Reading a Binder Interface One Mutation at a Time

The surface to cover here is mostly loops, with one exposed strand residue and a short stretch of helix at the edge. It belongs to a bacterial YbhB/YbcL family Raf kinase inhibitor-like protein. Much of it is greasy, with methionine, proline and phenylalanine side chains, but acidic and basic residues sit around the rim, and the loops offer backbone groups for hydrogen bonds. The binder is a small helical protein of 94 residues. All structures and all outcomes here are computed, not measured: they are predictions from a model, presumably reasonable guesses.

Target sequence: MKLESDAFSANGTIPSKYTCDRQDFSPPLKWDAPPTGTQSLALIVDDPDAPMGTFVHWVLYDLPTEITNLPEAVPNDATLASGGTQGKNDFGKLGYGGPCPPSGTHRYFFKLYALDRYLELASGATKEQLEAAMNGHILAAAELIGRYSRQR
Starting binder sequence: ENIFDLFDELNDPETRLVFKALSEMFADPGYDEERLYRRLRRRSRRAERVFRRILKLYRKLSPAEQKEARRRLKAMLFQFVKKNGPFNGDPDDQ

Backbone model:
Amino acid sequence: MKLESDAFSANGTIPSKYTCDRQDFSPPLKWDAPPTGTQSLALIVDDPDAPMGTFVHWVLYDLPTEITNLPEAVPNDATLASGGTQGKNDFGKLGYGGPCPPSGTHRYFFKLYALDRYLELASGATKEQLEAAMNGHILAAAELIGRYSRQR
Amino acid sequence: ENIFDLFDELNDPETRLVFKALSEMFADPGYDEERLYRRLRRRSRRAERVFRRILKLYRKLSPAEQKEARRRLKAMLFQFVKKNGPFNGDPDDQ
């Protein structure tokens, strides 16, 4: 299973359009087929380079296996029209919040998980709640790293 | 009095100073607390006073409460720098 974006290359720069410096909506993502037995997908986006500890930018779970991509600008709703439920990011909001590093270049880890079940968590789950629910159910994981620094 | 309401006492330049000091403190396990106080005091006695009060309250929190406080402080920092720009060109960073 492989996770990619049409907007940036692996270890490449995230365009400012997906960050606090511009429109701040989610980048497009795509992936290939998950393993046989996959029942749902989950996505976590976080920044381990943030001051005061890892900062969570996006929590998304219970994606149907038929979905192989997300368009840019996924609405910050509790559920997606295509299926899937959004959790709470570390801004305290549902859905995606973009890079906004206070200084320097930060790495943003887009992590996709193939799971052997639907989790059926309510909307607003934190990264920690999602990870606890995923424990023992992960069939595969994929990772895409983007980088961003604010221009001045 | 809680940690987060203390930021209401600060103007934007003072808020920047306090967030920068907090970021340095959490990034460096061997941070020099007295150096941070002196740097803040040189620019704003109010910023130093608020930073000391934040640290005092933070140290009284349980480990679980400290983790949540750090999450909220990060969120506040990111909203602040979204509005006010990144930490660049601070003349007292020399």
């Amino acid at each position: 299973m492989k996770l990619e974006s049409d907007a940036f290359s692996a270890n490449g720069t995230i365009p400012s359009k997906y960050t606090c410096d511009r429109q701040d909506f989610s980048p497009p993502l795509k992936w290939d087929a998950p393993p046989t037995g996959t029942q749902s997908l989950a996505l976590i986006v976080d920044d381990p380079d943030a001051p005061m500890g890892t900062f969570v930018h996006w929590v998304l779970y219970d994606l149907p296996t038929e979905i192989t991509n997300l368009p840019e600008a996924v609405p910050n709703d509790a559920t997606l029209a295509s299926g899937g439920t959004q959790g709470k990011n570390d801004f305290g909001k549902l859905g995606y919040g973009g890079p906004c590093p206070p200084s320097g270049t930060h790495r943003y880890f887009f992590k996709l998980y193939a799971l052997d079940r639907y989790l059926e968590l309510a909307s607003g789950a934190t990264k920690e709640q999602l990870e606890a629910a995923m424990n023992g159910h992960i069939l595969a994981a994929a990772e895409l790293i983007g980088r961003y620094s604010r221009q001045r | 009095e809680n940690i987060f309401d203390l930021f209401d006492e600060l103007n934007d330049p003072e808020t920047r100073l306090v967030f920068k000091a907090l970021s340095e403190m959490f990034a460096d396990p061997g941070y020099d607390e007295e150096r941070l106080y002196r740097r803040l005091r040189r620019r704003s006695r109010r910023a130093e006073r608020v930073f000391r009060r934040i640290l005092k309250l933070y140290r009284k929190l349980s480990p679980a409460e400290q983790k949540e406080a750090r999450r909220r402080l990060k969120a506040m920092l990111f909203q602040f720098v979204k509005k006010n720009g990144p930490f660049n060109g601070d003349p007292d960073d020399q």

In the starting model, two binder helices and the loop after them meet the target. Binder F26 (helix 2) and L73 (helix 5) rest on target M52. Further along helix 5, binder F78 sits among target P51, F55, F91 and P102, with L77 and V81 also against P102. Binder R71 and K74 add side-chain hydrogen bonds to the target's backbone, at D90 and at G53 and T54. Binder K82 lies against target C20 and C100. In the loop, binder P86 touches target R150 and R152, while F87 pairs backbone to backbone with P102. This design is the first current lead.

1. What happens if helix 2 takes L22→P while helix 5 takes L73→F? The candidate ranks lower, so the starting design remains the current lead. Binder L22 only grazes target M52, and P22 makes no steady contact at all. F73 still rests on M52, as L73 does. Proline lacks the backbone N-H that helices use for hydrogen bonding, so L22→P may be a cost, though the two mutations are not separated.

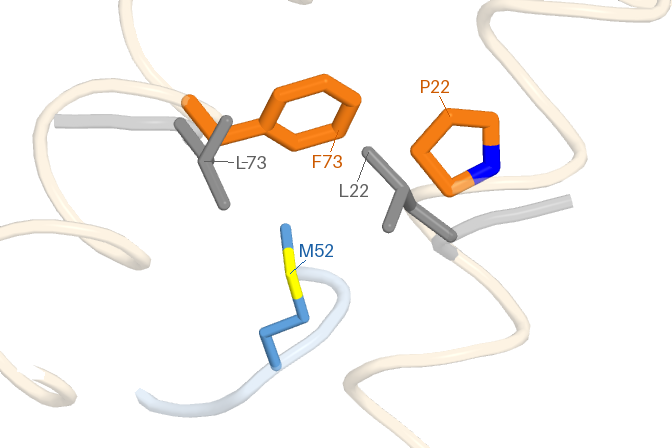
Close-up of binder mutations L73→F and L22→P near target M52, with old side chains in gray, new ones in orange and target residues in blue. Here and below, any dashes link polar atoms that lie close in one sampled model; the text follows the consensus of the predictions, so the two can differ.

2. How does the interface respond to F78→V in helix 5 together with P86→D in the loop? This candidate comes out behind in the prediction, and the current lead stays. F78 touches target P51, F55, F91 and P102; V78 keeps F55 and F91, adds C100, and loses the two prolines. D86 holds on to target R150 but trades R152 for P102. Nearby, binder N88 gains contacts with S103 and G104. Valine is smaller than phenylalanine and has no ring, which may leave this greasy patch less well covered.

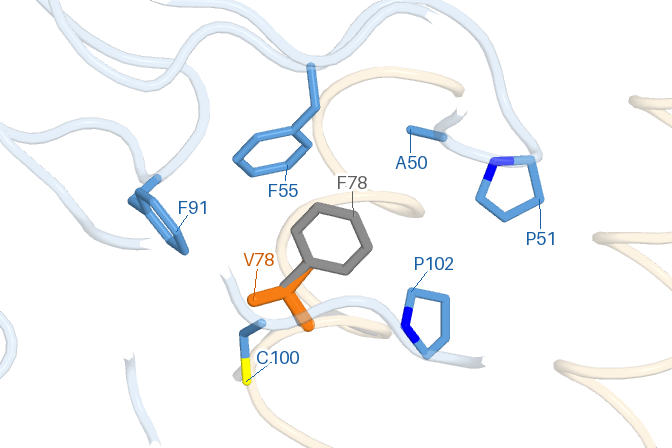
Close-up of binder mutation F78→V beside target A50, P51, F55, F91, C100 and P102.

3. Would three changes along helix 5, R70→Y, L73→Q and A75→H, suit the target? Binding is predicted to weaken greatly, and the current lead is unchanged. Before the change, L73 rests on target M52, R70 grazes it, and A75 lightly touches F55, D90 and F91. The model cannot place any of the three new side chains with confidence, so the contacts say little about the cause. Swapping greasy L73 for polar glutamine beside M52 is one plausible cost.

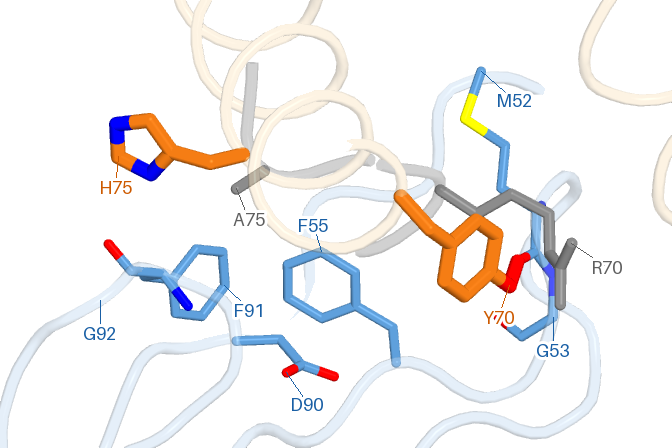
Close-up of binder mutations R70→Y and A75→H near target M52, G53, F55, D90, F91 and G92.

4. What do L22→I in helix 2, R71→E in helix 5 and N88→D in the loop do together? The candidate ranks higher and becomes the current lead. I22 now settles against target M52, which L22 merely grazes. D88 touches target S103 and its side chain hydrogen-bonds to the backbone of G104, where N88 has only a slight touch on R152. E71, however, gives up R71's hydrogen bond and packing at D90, perhaps because two acidic groups repel. Which mutation earns the gain cannot be told from this trio.

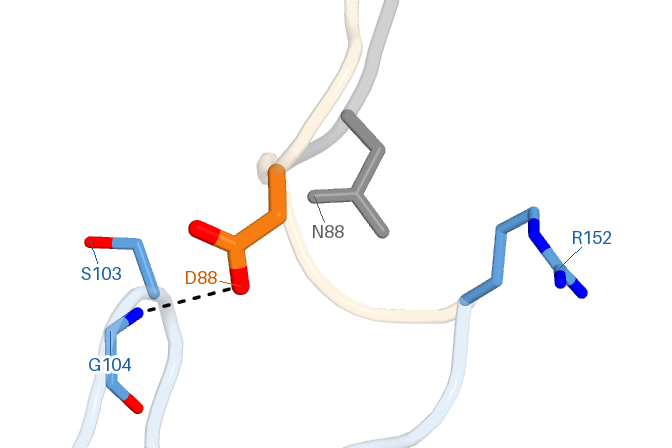
Close-up of binder mutation N88→D near target S103, G104 and R152.

5. Can S23→N in helix 2 and V81→L in helix 5 be added to that lead? The pair is predicted to diminish binding by a wide margin, so the lead stands. Yet the direct contacts survive: N23 keeps target P51 and adds P102, while L81 keeps its packing on P102 and its backbone hydrogen bond to R150. The visible loss is next door, where binder F78 gains F91 but leaves A50 and P51. Leucine is larger than valine and may disturb its neighbors, but the contacts do not explain so large a drop.

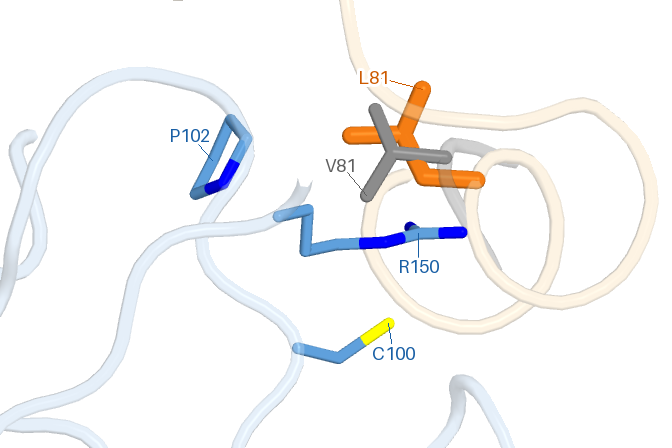
Close-up of binder mutation V81→L near target C100, P102 and R150.

6. How about R70→M and K82→R in helix 5, with F87→L in the loop? The candidate ranks lower and is set aside. M70 packs against target M52, which R70 only grazes. R82 keeps K82's contacts with C20 and C100 and its salt bridge with D24, and no longer sits near the like-charged K93. L87 keeps both the packing and the backbone pairing at P102. On paper little is lost beyond F78's contact with P51, so the result is not well explained; the missing ring at 87 may matter.

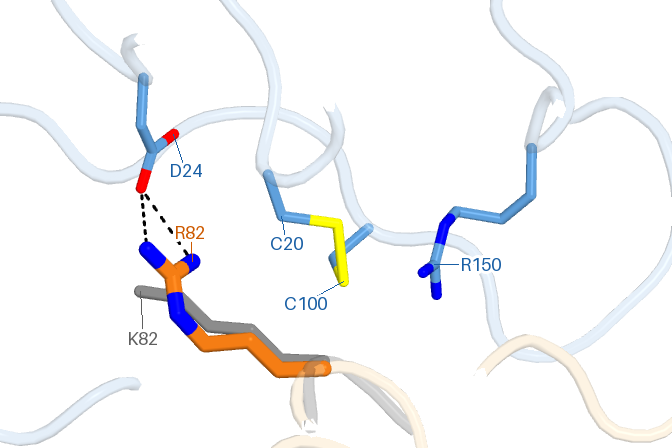
Close-up of binder mutation K82→R near target C20, D24, C100 and R150.

7. What if the greasy patch around target M52 is rebuilt with F26→L, R70→L and L73→V? Predicted binding falls sharply, and the current lead holds. L26 still packs on M52, L70 still just brushes it, and V73 actually packs there where L73 in this lead only grazes. The contact list therefore does not account for the drop. Leucine is smaller than phenylalanine and lacks its ring, so L26 may fill the space less well, but three mutations share the result.

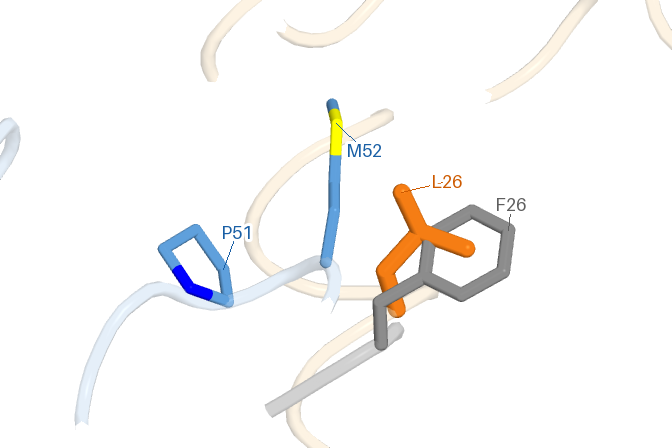
Close-up of binder mutation F26→L near target P51 and M52.

8. Does helix 5 have room for R70→L, F78→W and V81→Y? This candidate lands far behind in the prediction, leaving the lead as it was. F78 touches target A50, P51, F55, C100 and P102, and V81 packs on P102 with a backbone hydrogen bond to R150. None of the three replacements is placed with confidence, so those contacts can no longer be relied on. Tryptophan and tyrosine are both larger than the residues they replace, and the surface may not accommodate them.

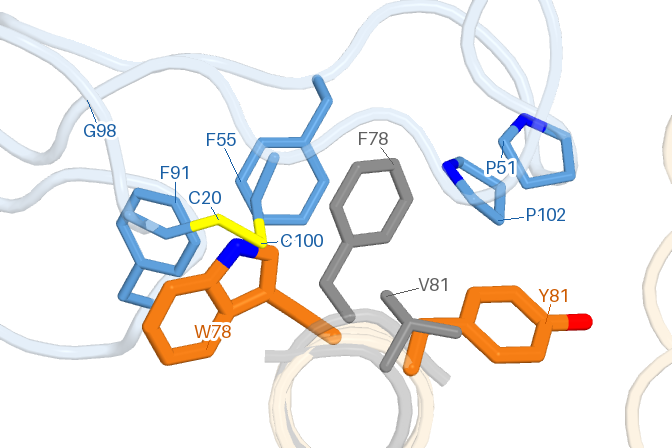
Close-up of binder mutations F78→W and V81→Y near target C20, P51, F55, F91, G98, C100 and P102.

9. Suppose helix 5 turns greasier at one position and changes shape at another, with K74→L and L77→I? The pair is predicted to weaken binding severely, and the lead is kept. K74 packs on target M52 and F55, hydrogen-bonds to the backbone of T54 and forms a salt bridge with D90. L74 keeps the packing and adds P51, but its hydrocarbon side chain can make neither polar contact, a likely cost. I77 keeps P102 and loses M52, so it may contribute too.

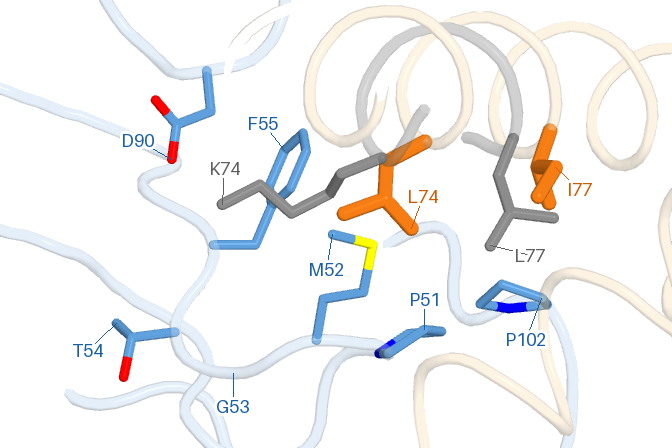
Close-up of binder mutations K74→L and L77→I near target P51, M52, G53, T54, F55, D90 and P102.

10. And if the same helix 5 position takes K74→Q, while the loop takes P86→S? The candidate comes out ahead and becomes the current lead. Q74 packs on target A50, M52 and F55, and its side chain hydrogen-bonds to the backbone of M52 and G53, though the salt bridge with D90 is gone. S86 keeps R150 and gains hydrogen bonds to the backbone of R152, through both its own backbone and its side chain. Both new side chains are polar without being charged, which may suit the exposed loop backbone; their shares of the gain are unknown.

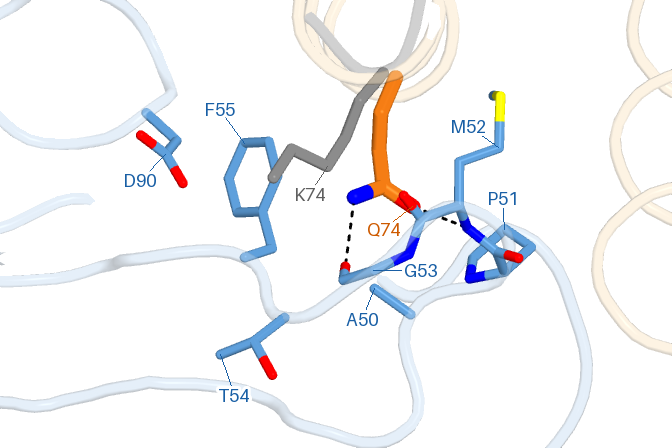
Close-up of binder mutation K74→Q near target A50, P51, M52, G53, T54, F55 and D90.

11. Where does the ranking go when helix 5 takes E71→R, restoring the starting residue, along with L77→M? It goes up: the candidate is predicted to boost binding and is carried forward as the current lead. E71 sits near the like-charged target E128, whereas R71 packs on D90 and hydrogen-bonds to its backbone. M77 packs on P51 and P102, giving up M52. Binder A75 also gains F55 and F91, while K82 loses its salt bridge with D24. A positive charge seems the better match for this acidic edge, though L77→M may share the credit.

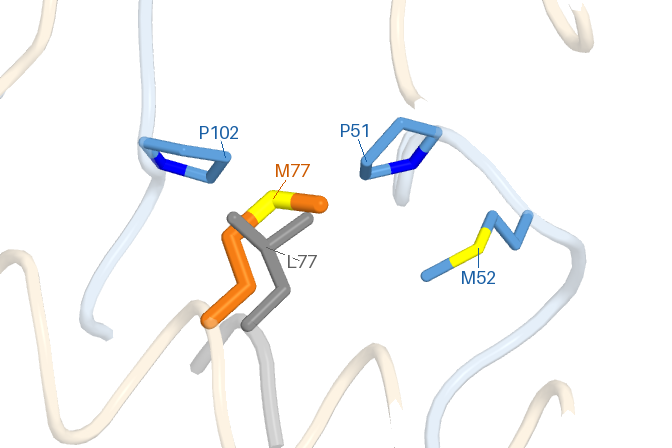
Close-up of binder mutation L77→M near target P51, M52 and P102.

12. Is there anything to gain from A75→V and N84→W, both in helix 5? The prediction barely moves: the candidate ranks about level, and the current lead stays in place. V75 packs on target F55 and F91 just as A75 does, and W84 grazes R152 much as N84 does. Binder R70 picks up a side-chain hydrogen bond to the backbone of M52, without visible benefit. Unchanged contacts at the mutated positions fit an unchanged ranking.

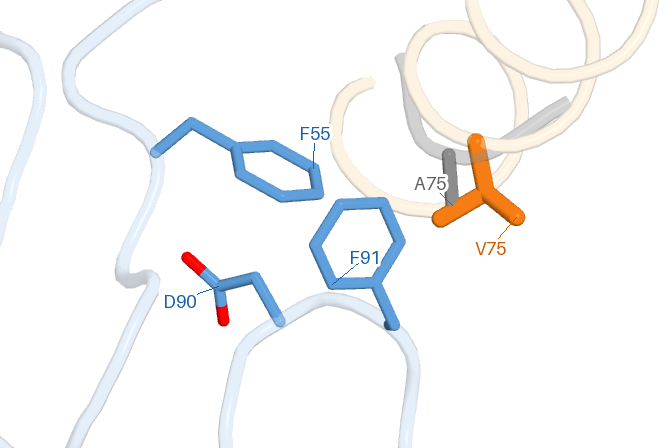
Close-up of binder mutation A75→V near target F55, D90 and F91.

13. What follows from F26→Y in helix 2, L73→R in helix 5 and G85→A in the loop? Predicted binding drops steeply, and the lead survives. Y26 and R73 both still pack on target M52, and A85 keeps only a light touch on R152. Binder R70, meanwhile, loses its contact with M52. Tyrosine's hydroxyl and arginine's charge both bring polarity to a greasy spot, which may be costly, but the trial cannot say which mutation matters most.

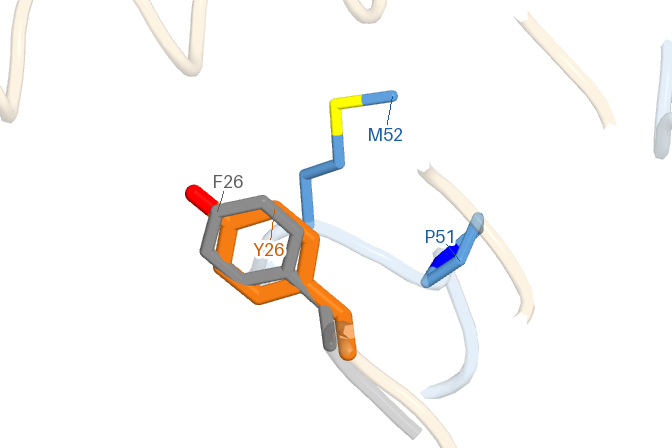
Close-up of binder mutation F26→Y near target P51 and M52.

14. Will close relatives do the same jobs, with R71→H and Q74→N in helix 5 and D88→E in the loop? The candidate ranks far lower, and the current lead remains. H71 still packs on and hydrogen-bonds to target D90, and N74 keeps all of Q74's contacts. E88 keeps the hydrogen bond to the backbone of G104 but loses S103. Binder A75 also drops both F55 and F91. Histidine is less reliably charged than arginine, so it may be a poorer partner for D90, though no single mutation can be blamed.

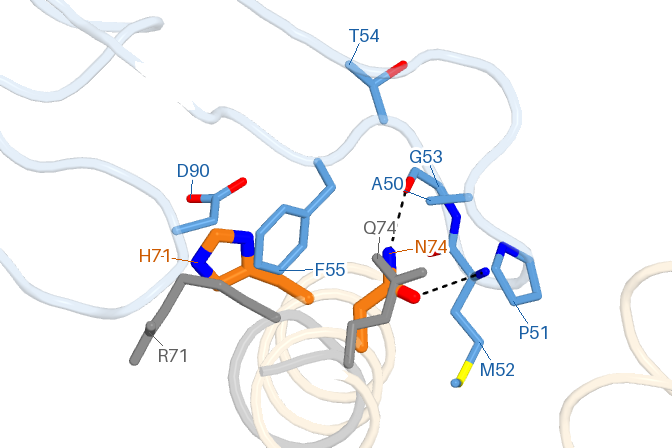
Close-up of binder mutations Q74→N and R71→H near target A50, P51, M52, G53, T54, F55 and D90.

15. Could tyrosine serve twice in helix 5, as Q74→Y and K82→Y? Binding is predicted to suffer heavily, so the lead is not replaced. Y74 gathers target A50, P51, F55 and P102, but gives up Q74's packing on M52 and its hydrogen bonds to the backbone of M52 and G53. Y82 keeps K82's packing on C20 and backbone hydrogen bond to R152. Around them, F78 loses F55 and M77 loses P51. Tyrosine's bulk at 74 may push neighbors aside, but K82→Y is not ruled out.

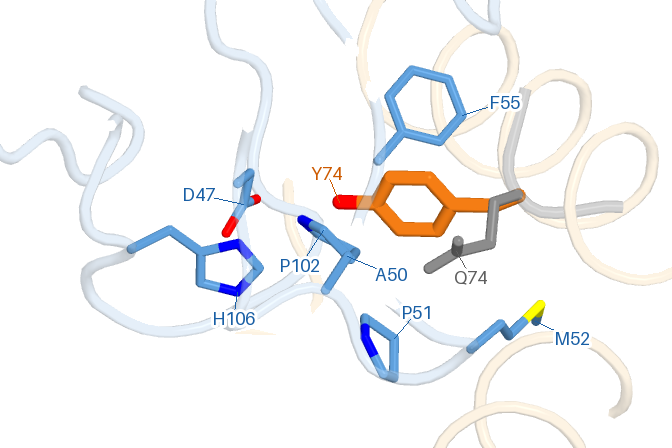
Close-up of binder mutation Q74→Y near target D47, A50, P51, M52, F55, P102 and H106.

16. What becomes of the lead with S23→A in helix 2 and Q74→I in helix 5? The candidate comes out behind, and the lead is retained. A23 still packs on target P51, as S23 does. I74 keeps the packing on M52 and F55 but cannot make Q74's side-chain hydrogen bonds, a probable cost. Binder I22 also loses M52, and M77 loses P51.

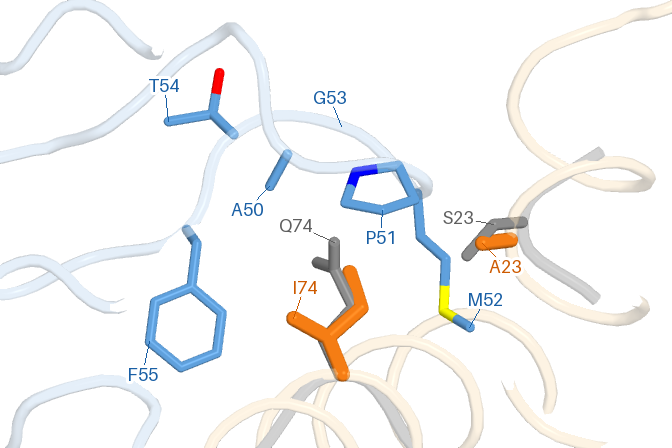
Close-up of binder mutations Q74→I and S23→A near target A50, P51, M52, G53, T54 and F55.

The best design overall is the candidate with E71→R and L77→M, predicted to bind far better than the start. It differs from the start by L22→I, K74→Q, L77→M, P86→S and N88→D.

Final binder sequence: ENIFDLFDELNDPETRLVFKAISEMFADPGYDEERLYRRLRRRSRRAERVFRRILKLYRKLSPAEQKEARRRLQAMMFQFVKKNGSFDGDPDDQ

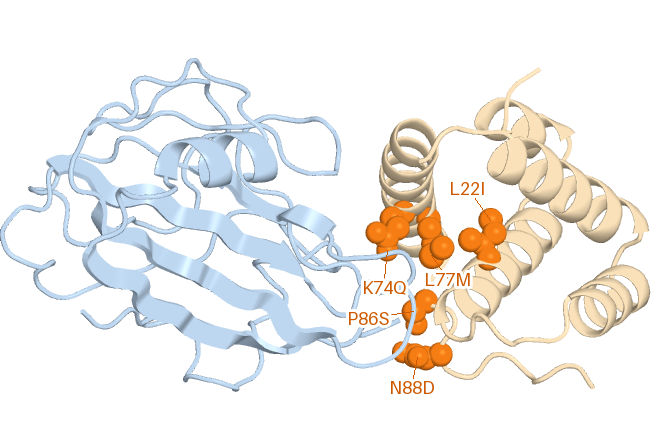
The whole final complex, with the target in pale blue, the binder in pale orange and the side chains that differ from the start as orange spheres.

What does this target want from a binder? The predictions favor a greasy core in the binder's helices. Around target M52 that means I22, F26 and L73; every replacement tried at 26 or 73 sits in a lower-ranked candidate, even when contact with M52 persists. Around target P51, F55, F91 and P102 it means F78, supported by M77 and V81. Both the smaller valine and the larger tryptophan at 78 come with losses, so phenylalanine looks like the safer size.

Polar side chains matter where the target's loops expose backbone. Glutamine at 74 both packs and hydrogen-bonds, while leucine, isoleucine and tyrosine there lose the hydrogen bonds and rank lower in their pairs. Asparagine keeps them and still falls within its trio, so hydrogen bonds alone are no guarantee. At 71, arginine suits acidic D90, though glutamate once rode along in an improved candidate. In the loop, S86 and D88 reach target R152, S103 and G104, and F87 is best left alone until it is tested singly.

The predictions advise against proline in helix 2, bulky aromatics at 78 and 81, and purely greasy side chains at 74. Most of these lessons come from mutations made together, so each deserves a test on its own.